Edits to a binder for a GreA/GreB family elongation factor

The target is a GreA/GreB family elongation factor from Myxococcota, possibly a single domain of it: MRDVKRALLDALRDQLRRDRDAAVATAKDAAAGATHEENRAEGDKDMRATESSYIARGQAARVAELEEAIKRIDAIEIRDFDGDSPIGASALVDLEHAGKRTTYLVVTAGGGARVEAAGVTAQTLSTQSPLGRALVGLTEGDEAELAAPQGKRTYEIVRVY
The binder, an 80-residue minibinder, starts as: SPSFYFVIARTRSGEEKVSLIYLEGDSDEAAREALLRFARAVKSGDEAEIRRIMREWGLDPETMELIKKYILQELRRLAQ

Co-folded model of the target and the binder:
């Protein structure tokens, strides 16, 4: 199971790296466009240079976030879990919600992704998300209900591995 | 999406634990006002207001009783 988890985390890391490289490329294109438009200092081109600067800064912030996520993924200690193990980072968890069963890989960053490796498909679930925070510390067979002004959602913990 | 969740954890043996989760970095005044509205209704025993909140939140009576009990405990802790 550890080899499967390592492969899934590697897939997540590779996806984050691709996203980072794309954001770097976009930031470089936007920065080049901003410099070009400033040198031509005309009315409509001044507005385009301003927009290019906003895009470049937004992508740079995204790059920093992706770099931090990759560092956190790299630091995850892969653990073995059984039915008595409290859920934590590196757990695979089968949840049932509204009659649908979904496999999650619990991670410290990079939540909300879909990863596939070694015949396993999982959704990544951050320990900082509402559902991740509700599950951490629970075990196989437990139930978590999240109640908020928009309603209640019920999750059954079918398997932890 | 909501700025907070009440989490009701129920073990296989039937033990129940209620906790409150705030979203990281969230200082939403609307979320605080919603919690205060509910806490005040519970403290004063305003059953009509509690029923309105239950309907607004889509919660069954059993779940609402668990959350009421939790809020009363939190009010004692915060008041001290």
């Amino acid at each position: 199971m550890r080899d499967v988890k390592r492969a899934l985390l590697d897939a997540l890391r590779d996806q984050l790296r691709r996203d980072r490289d794309a954001a770097v490329a976009t930031a470089k294109d936007a920065a080049a466009g901003a410099t070009h438009e400033e040198n031509r200092a005309e009315g409509d081109k001044d507005m385009r240079a301003t927009e290019s600067s906003y895009i470049a800064r937004g992508q740079a912030a995204r790059v920093a976030e992706l770099e931090e996520a990759i560092k956190r993924i790299d630091a995850i200690e892969i653990r073995d879990f059984d039915g008595d193990s409290p859920i934590g980072a590196s757990a695979l968890v089968d949840l049932e919600h509204a009659g649908k069963r979904t496999t999650y890989l619990v991670v410290t960053a990079g939540g909300g992704a879909r990863v596939e490796a070694a015949g396993v498909t999982a959704q990544t679930l951050s320990t900082q998300s509402p559902l991740g925070r509700a599950l951490v510390g629970l075990t196989e067979g437990d139930e978590a209900e999240l109640a908020a002004p928009q309603g209640k959602r019920t999750y059954e913990i079918v398997r932890v591995y | 999406s909501p700025s907070f969740y009440f989490v009701i954890a129920r073990t296989r043996s039937g033990e129940e634990k209620v906790s409150l989760i705030y979203l990281e970095g969230d200082s939403d005044e609307a979320a605080r006002e919603a919690l205060l509205r509910f806490a005040r209704a519970v403290k004063s025993g305003d059953e009509a207001e509690i029923r309105r909140i239950m309907r607004e939140w889509g919660l069954d009576p059993e779940t609402m009783e668990l959350i009421k009990k939790y809020i009363l405990q939190e009010l004692r802790r915060l008041a001290q």
Whether a variant counts as a stronger or weaker binder here is read from interface scores on predicted structures, so poses and outcomes alike are computed, not measured.

Where does the A9F/R12N/W57Q variant land relative to the parent sequence? In the parent, A9 on the first strand rests against the target's L138. R12, in the loop after it, lies along G141 and bonds through its backbone to D142, while loop residue W57 covers P149.
Prediction: far below it, so the parent stays. The modelled complex no longer settles into a trustworthy pose, so no new contacts can be read. One possible factor is Q57, which gives up the aromatic ring that sat against P149.

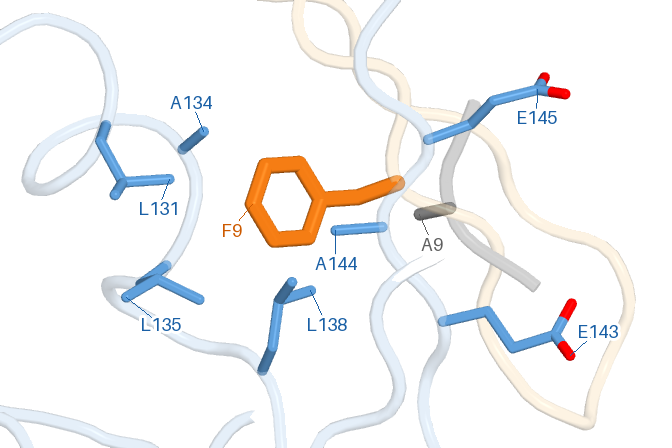
Close-up of A9F, with the old side chain in gray, the new one in orange and target residues, including L138 and A134, in blue. Only one of the repeated predictions is pictured each time, with dashes for its possible hydrogen bonds; the description keeps to bonds found in a majority of the models.

Does I8K/I21L/E24K undermine what the parent sequence already does well against the target? I8, mid-strand, pairs backbone to backbone with the target's E145 and also packs on it. I21, on the second strand, packs on R133 and A134, and E24 has no steady contact.
Prediction: yes, it undermines it badly, and the parent is kept. Again the model gives no dependable pose. K8 brings a positive charge towards acidic E145, which might have looked helpful, so charge alone doesn't explain the result.

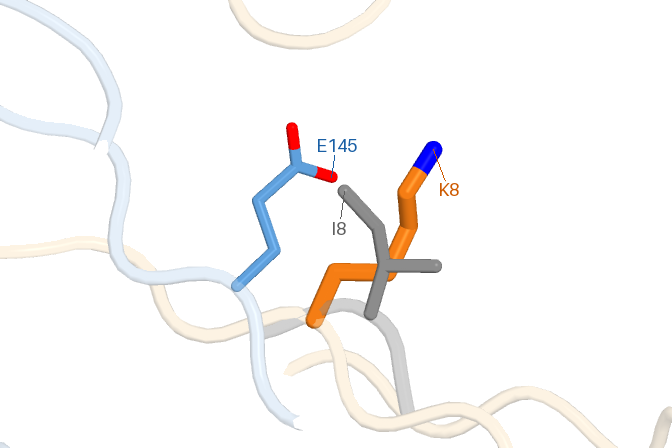
Close-up of I8K beside the target's E145.

I would like to ask, if you don't mind, whether A9Q/T11R/G58N is bad news for the binding of the binder. A9 touches L138, T11 on the same strand touches D142, and G58, in a loop, touches nothing steadily.
Prediction: no, it's good news, and all three edits join the parent. The side chain of Q9 now hydrogen-bonds to the backbone of the target's A134 and still packs on L138. R11 forms a salt bridge with D142, packs on L138 and reaches the backbone of G137. N58 still has no steady contact, and I21 loses A134. The likely reason is the added polar and charged contacts, though the edits came together and none can claim the gain alone.

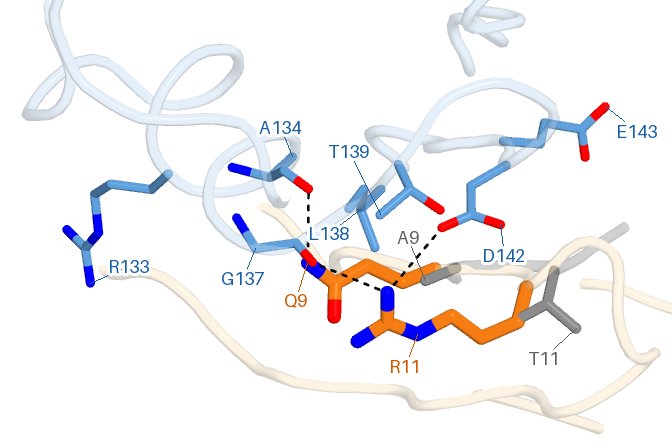
Close-up of A9Q and T11R, with the target's A134, G137, L138 and D142 among the residues drawn.

Is R12T/L23Y a gain-of-affinity substitution? In the new parent, R12 forms a salt bridge with the target's D84, and its side chain also bonds to the backbone of E140. It keeps G141 and the backbone bond to D142. L23, in another loop, packs on P130.
Prediction: no, it reduces affinity, and the parent stands. T12 holds on to G141 and D142 but loses D84 and E140. Y23 still packs on P130, and Y22 gains a backbone bond to R133. A plausible reason is the loss of a positive charge beside an acidic patch.

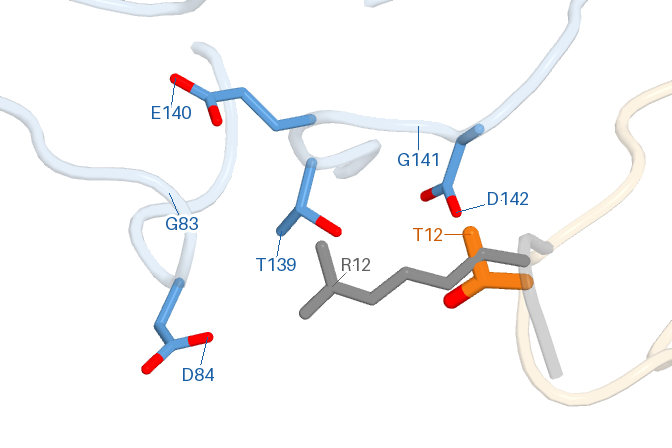
Close-up of R12T, with the target's D84, E140, G141 and D142 among the residues drawn.

Where does the F6W/R10E/R12E variant land relative to the parent sequence? F6 pairs through its backbone with A147. R10 does the same with E143, and its side chain forms salt bridges with E143 and E145. R12 has the contacts just described.
Prediction: far below it, and nothing is carried over. The complex has no reliable pose. Two arginines that faced acidic target residues become glutamates, so like charges probably repel, although F6W may add to the damage.

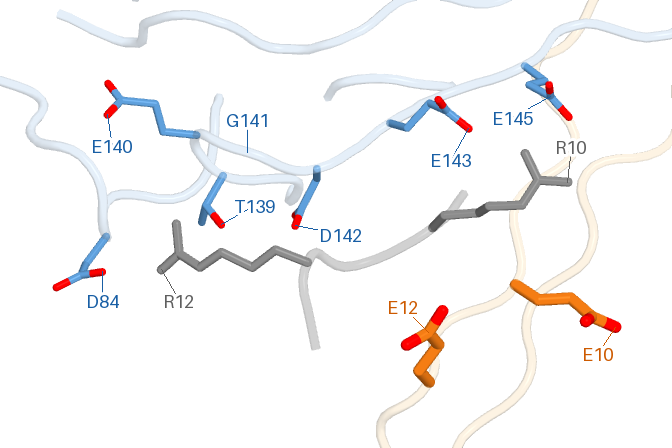
Close-up of R10E and R12E laid onto the earlier design's pose, with the target's D84, D142, E143 and E145 among the residues drawn.

Does F4Y/R10W/R11K undermine what the parent sequence already does well against the target? F4, near the start of the strand, packs on P149. R10 holds E143 and E145, and R11 holds D142, L138 and the backbone of G137.
Prediction: yes, it undermines it severely, and the parent remains. No pose can be trusted here either. K11 keeps its positive charge, but W10 has none to offer E143 and E145, which is a reasonable suspect.

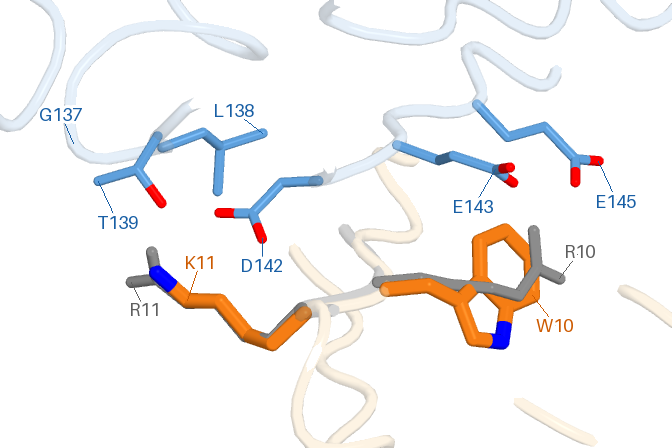
Close-up of R10W and R11K, with the target's G137, D142, E143 and E145 among the residues drawn.

I would like to ask, if you don't mind, whether Q9I/I21E/E56Y is bad news for the binding of the binder. Q9 bonds to the backbone of A134 and packs on L138, I21 packs on R133, and E56, on the second helix, has no steady contact.
Prediction: yes, it's very bad news, and the edits are dropped. Yet the new contacts look respectable: I9 packs on L138 and A144, E21 forms a salt bridge with R133, and Y56 packs on P149. Y5 and Y22 also gain bonds to R133. Against that, F4 loses P149 and V7 loses L146. I9 cannot replace the side-chain hydrogen bond of Q9, which may matter, but the contacts don't account for so large a drop.

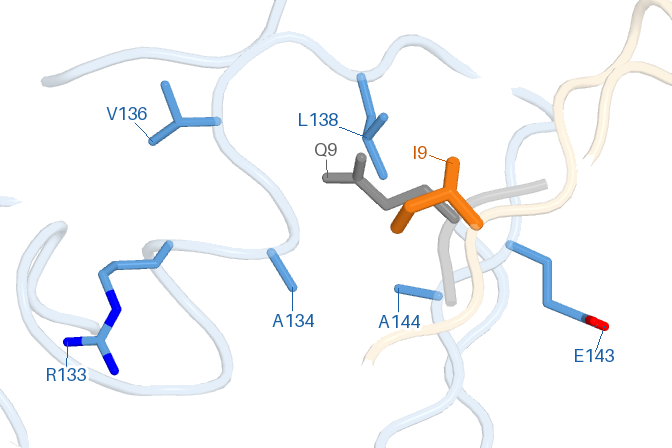
Close-up of Q9I, with the target's A134, L138 and A144 among the residues drawn.

Is Y5F/I8E/Q9F a gain-of-affinity substitution? Y5 packs on P130, L146 and A148, I8 pairs through its backbone with E145, and Q9 holds A134 and L138.
Prediction: no, it reduces affinity sharply, and the parent is unchanged. The pose is not dependable. E8 sets a negative charge near E145, but K8 also came with a poor result, so the loss of a greasy side chain is the inference that fits both.

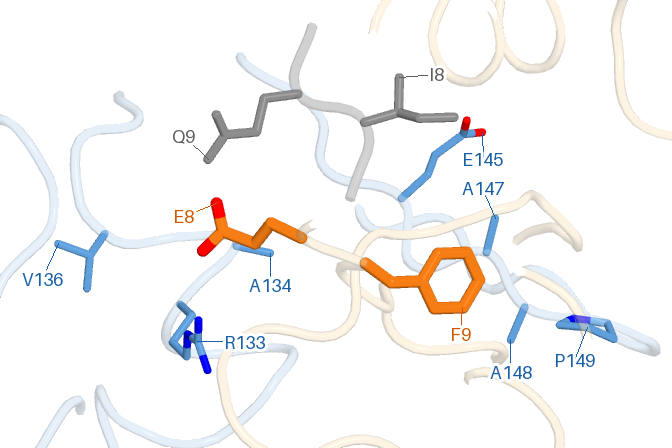
Close-up of I8E and Q9F laid onto the earlier design's pose, with the target's A134 and E145 among the residues drawn.

Where does the E62R/T63H variant land relative to the parent sequence? Both positions are on the third helix. E62 has no steady contact, while T63 packs on the target's K152 and hydrogen-bonds to it.
Prediction: on par, so the parent is not replaced. R62 still finds no partner, and H63 leaves K152 for a glancing touch on E145. Elsewhere I21, Y22 and W57 gain contacts with A134, R133 and A148, while F4 loses P149, V7 loses L146 and R10 loses its salt bridge with E145. Gains and losses may roughly cancel.

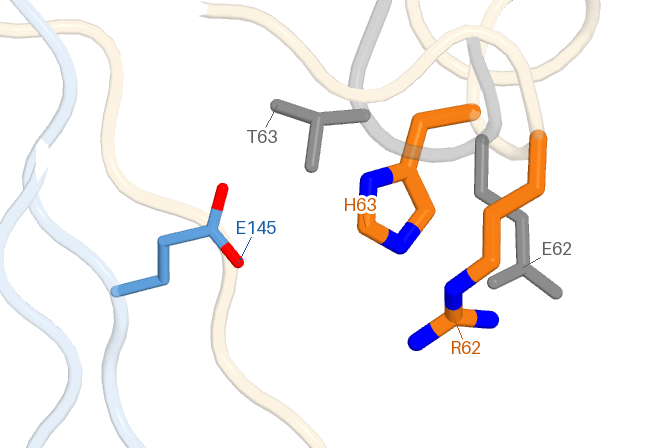
Close-up of E62R and T63H, the old binder laid onto the new pose, with the target's E145 drawn.

Does Y5A/Q9M undermine what the parent sequence already does well against the target? Y5 covers P130, L146 and A148, and Q9 bonds to the backbone of A134 while packing on L138.
Prediction: yes, it undermines it heavily, and neither edit is kept. A5 only grazes A147 and A148. M9 packs on A134 and L138 but has lost the hydrogen bond. The small side chain at position 5 probably leaves greasy target surface uncovered, though the two effects can't be separated.

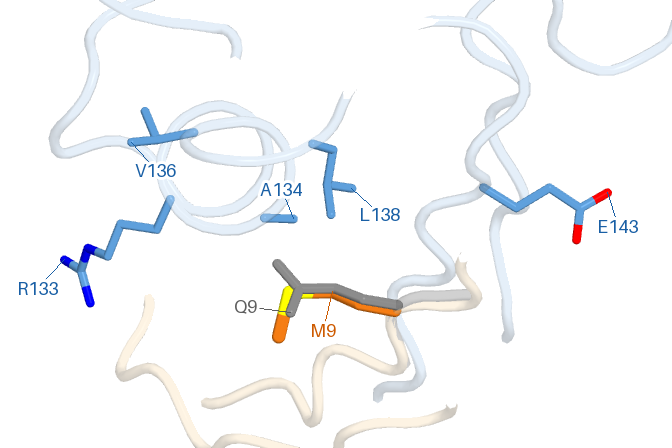
Close-up of Q9M, with the target's A134 and L138 among the residues drawn.

I would like to ask, if you don't mind, whether P2R/R12G is bad news for the binding of the binder. P2, in the leading loop, packs on A148. R12 reaches D84, E140, G141 and D142.
Prediction: yes, it's bad news, and the parent holds. R2 shifts to Q150. G12 keeps only the backbone bond to D142, which doesn't need a side chain. Losing the arginine's charge and reach is the likelier cause, but P2R cannot be cleared.

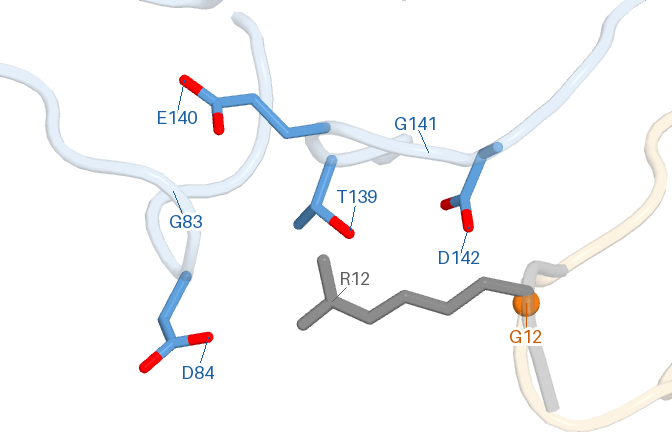
Close-up of R12G, with the target's D84, E140, G141 and D142 among the residues drawn.

Is F4A/Y5L/I8R a gain-of-affinity substitution? F4 packs on P149, Y5 on P130, L146 and A148, and I8 pairs through its backbone with E145.
Prediction: no, it reduces affinity by a wide margin, and the parent carries on. A4 touches nothing steadily, L5 keeps all three of its partners, and R8 keeps the backbone pairing. V7, R10 and L59 lose contacts with L146, E145 and K152. The missing aromatic ring at position 4 is one likely contributor.

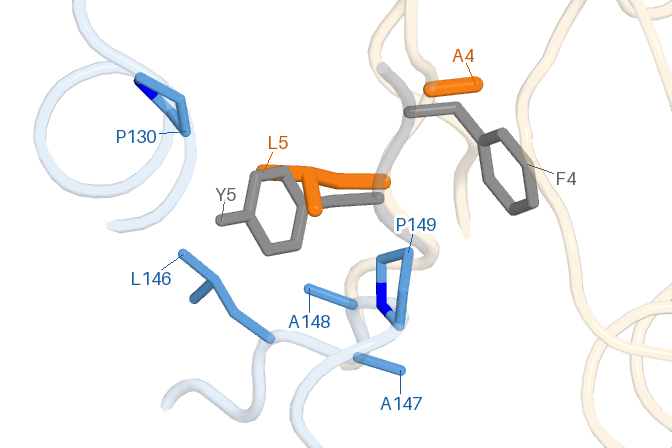
Close-up of F4A and Y5L, with the target's P130, L146, A148 and P149 among the residues drawn.

Where does the Q9A/R11T/T63D variant land relative to the parent sequence? Q9 and R11 return to their starting residues, giving up their bonds to the backbones of A134 and G137 and the salt bridge with D142. T63 contacts K152.
Prediction: below it, so the reversals are not adopted. A9 keeps L138 and T11 keeps D142, while D63 sits close to E145, a like charge. I21, Y22 and W57 gain contacts, but F4 loses P149 and L59 loses K152. This fits the idea that Q9 and R11 were useful, but D63 clouds the comparison.

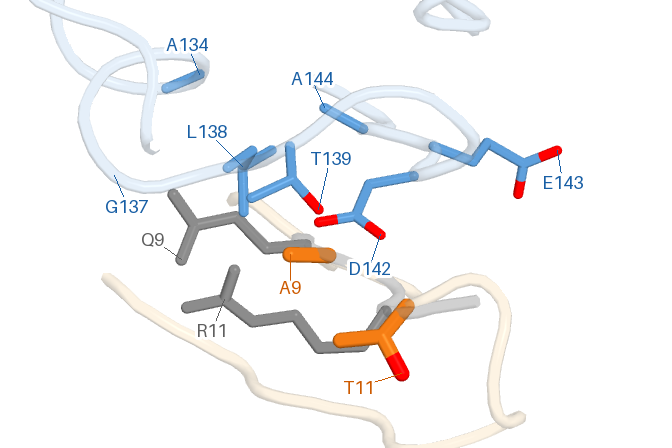
Close-up of Q9A and R11T, with the target's A134, G137, L138 and D142 among the residues drawn.

Does F6L/Q9Y undermine what the parent sequence already does well against the target? F6 pairs through its backbone with A147, and Q9 holds A134 and L138.
Prediction: yes, it undermines it greatly, and the parent survives intact. The modelled pose is too uncertain to read. Y9 is far bulkier than Q9 and may not fit, but F6L changes alongside it, so the blame stays shared.

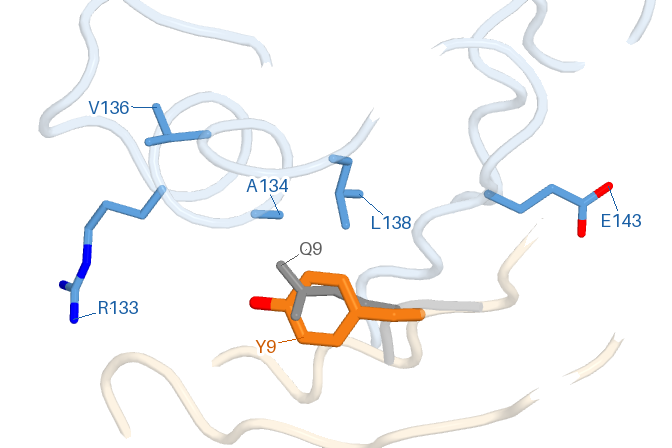
Close-up of Q9Y, with the target's A134 and L138 among the residues drawn.

I would like to ask, if you don't mind, whether I21L/N58Q is bad news for the binding of the binder. I21 packs on R133, and N58 has no steady contact.
Prediction: no, it's good news, and both edits enter the parent. L21 packs on P130 as well as R133. Q58 packs on Q150, and its backbone pairs with that of P149. Its neighbour L59 adds A147 and A148, while V7 loses L146. The wider contact probably helps, but the two edits can't be ranked against each other.

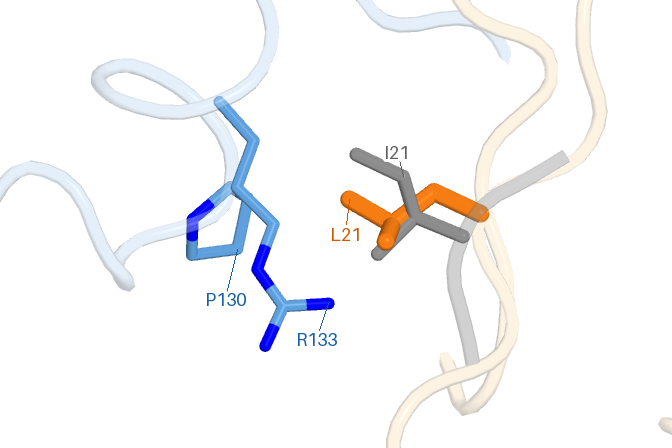
Close-up of I21L beside the target's P130 and R133.

Is F4Y/L59K a gain-of-affinity substitution? F4 packs on P149, and L59 now packs on A147, A148, G151 and K152.
Prediction: no, it reduces affinity drastically, and the parent is retained. Y4 still packs on P149, but K59 has no steady contact, and W57 and Q58 lose theirs. V7 and I8 gain contacts with L146 and E145. A likely reason is that K59 replaces a greasy side chain with a charge of the same sign as K152's.

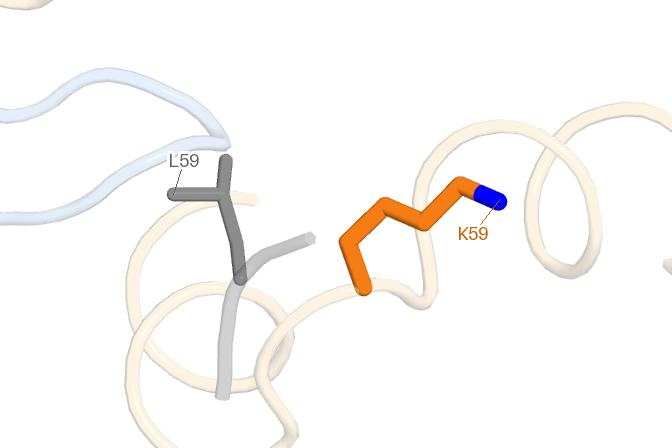
Close-up of L59K, the old binder laid onto the new pose, with no target residue close enough to be drawn.

Where does the Y5Q/R11Q/L21E variant land relative to the parent sequence? Y5 covers P130, L146 and A148, R11 holds D142, L138 and the backbone of G137, and L21 packs on P130 and R133.
Prediction: far below it, and the parent stays put. Q5 keeps only L146 and Q11 only D142. E21 gains a salt bridge with R133 but loses P130. Q58 loses its contacts too, though V7, I8 and R12 gain some. The new salt bridge apparently doesn't repay the lost packing and charge.

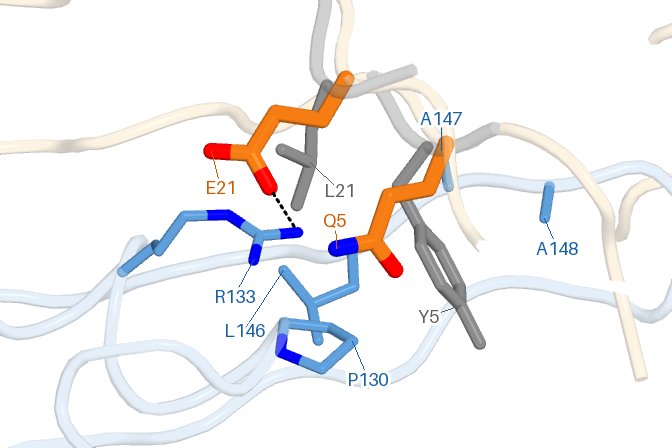
Close-up of Y5Q and L21E, with the target's P130, R133, L146 and A148 among the residues drawn.

Does F4P/Q58M/L59I undermine what the parent sequence already does well against the target? F4 packs on P149, Q58 on Q150 with a backbone pairing to P149, and L59 on A147, A148, G151 and K152.
Prediction: yes, it undermines it profoundly, and the parent is not changed. P4, M58 and I59 make only light contact, and P2 loses A148. I59 is as greasy as leucine, so greasiness alone doesn't seem to be enough. Which edit does most harm remains open.

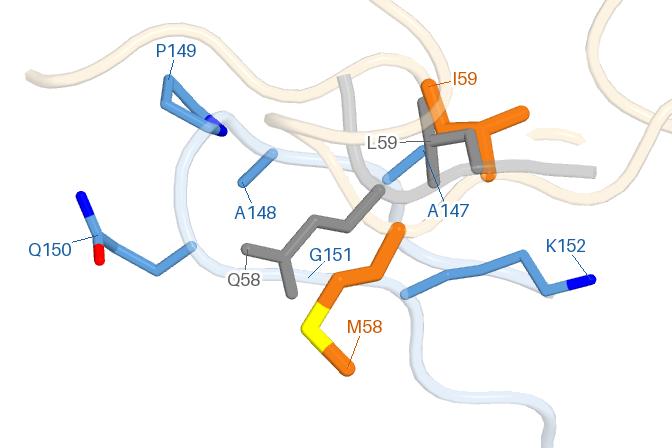
Close-up of Q58M and L59I, with the target's A148, P149, Q150 and K152 among the residues drawn.

The overall best is therefore the parent that took in I21L/N58Q. It differs from the starting design by A9Q, T11R, I21L and G58Q, and is predicted to bind far better than that start: SPSFYFVIQRRRSGEEKVSLLYLEGDSDEAAREALLRFARAVKSGDEAEIRRIMREWQLDPETMELIKKYILQELRRLAQ

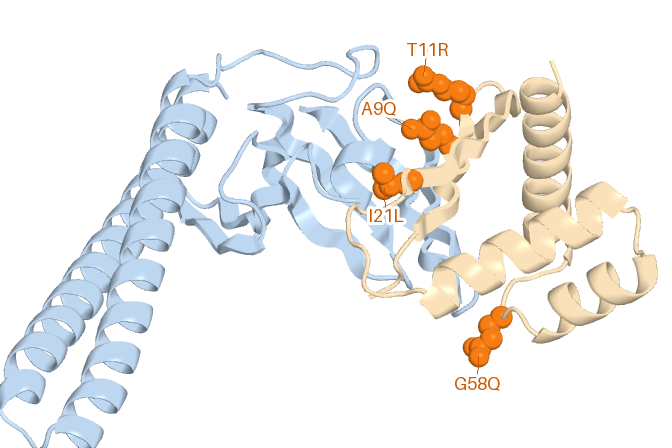
The whole final complex, with the target in pale blue, the binder in pale orange, and the side chains that differ from the start as orange spheres.

What, then, does this target want from a binder? The predictions favor a first strand that pairs with the target's strand from E143 to A147 and sends positive charge to its acidic residues. R10 faces E143 and E145, R11 faces D142, and R12 lies near E140 and D142. Every variant that removes the charge at 10 or 12 falls, always in company with other edits. Lysine at 11 was tried only in a crowded variant, so it is not ruled out.

Position 9 appears to suit a side chain that can hydrogen-bond to the backbone of A134 while resting on L138. Glutamine does both, and no greasy or aromatic replacement matches it. Position 8 is better left greasy: lysine, glutamate and arginine all come with large losses.

Around P130, L146, A148 and P149 the target favors broad, mostly greasy cover, from Y5, F4, W57, L21 and L23. Leucine at 21 looks like a good choice, whereas glutamate there fails twice despite its salt bridge with R133. At 59, leucine is favored over lysine and, less certainly, over isoleucine. Glutamine at 58 goes with a useful backbone pairing to P149.

The third helix seems more forgiving, since E62R/T63H changes little. What to avoid is negative charge facing the acidic stretch, small or polar residues in place of Y5, and trading greasy cover for a single new salt bridge. Most edits were tested in groups, so these remain leanings to test one at a time.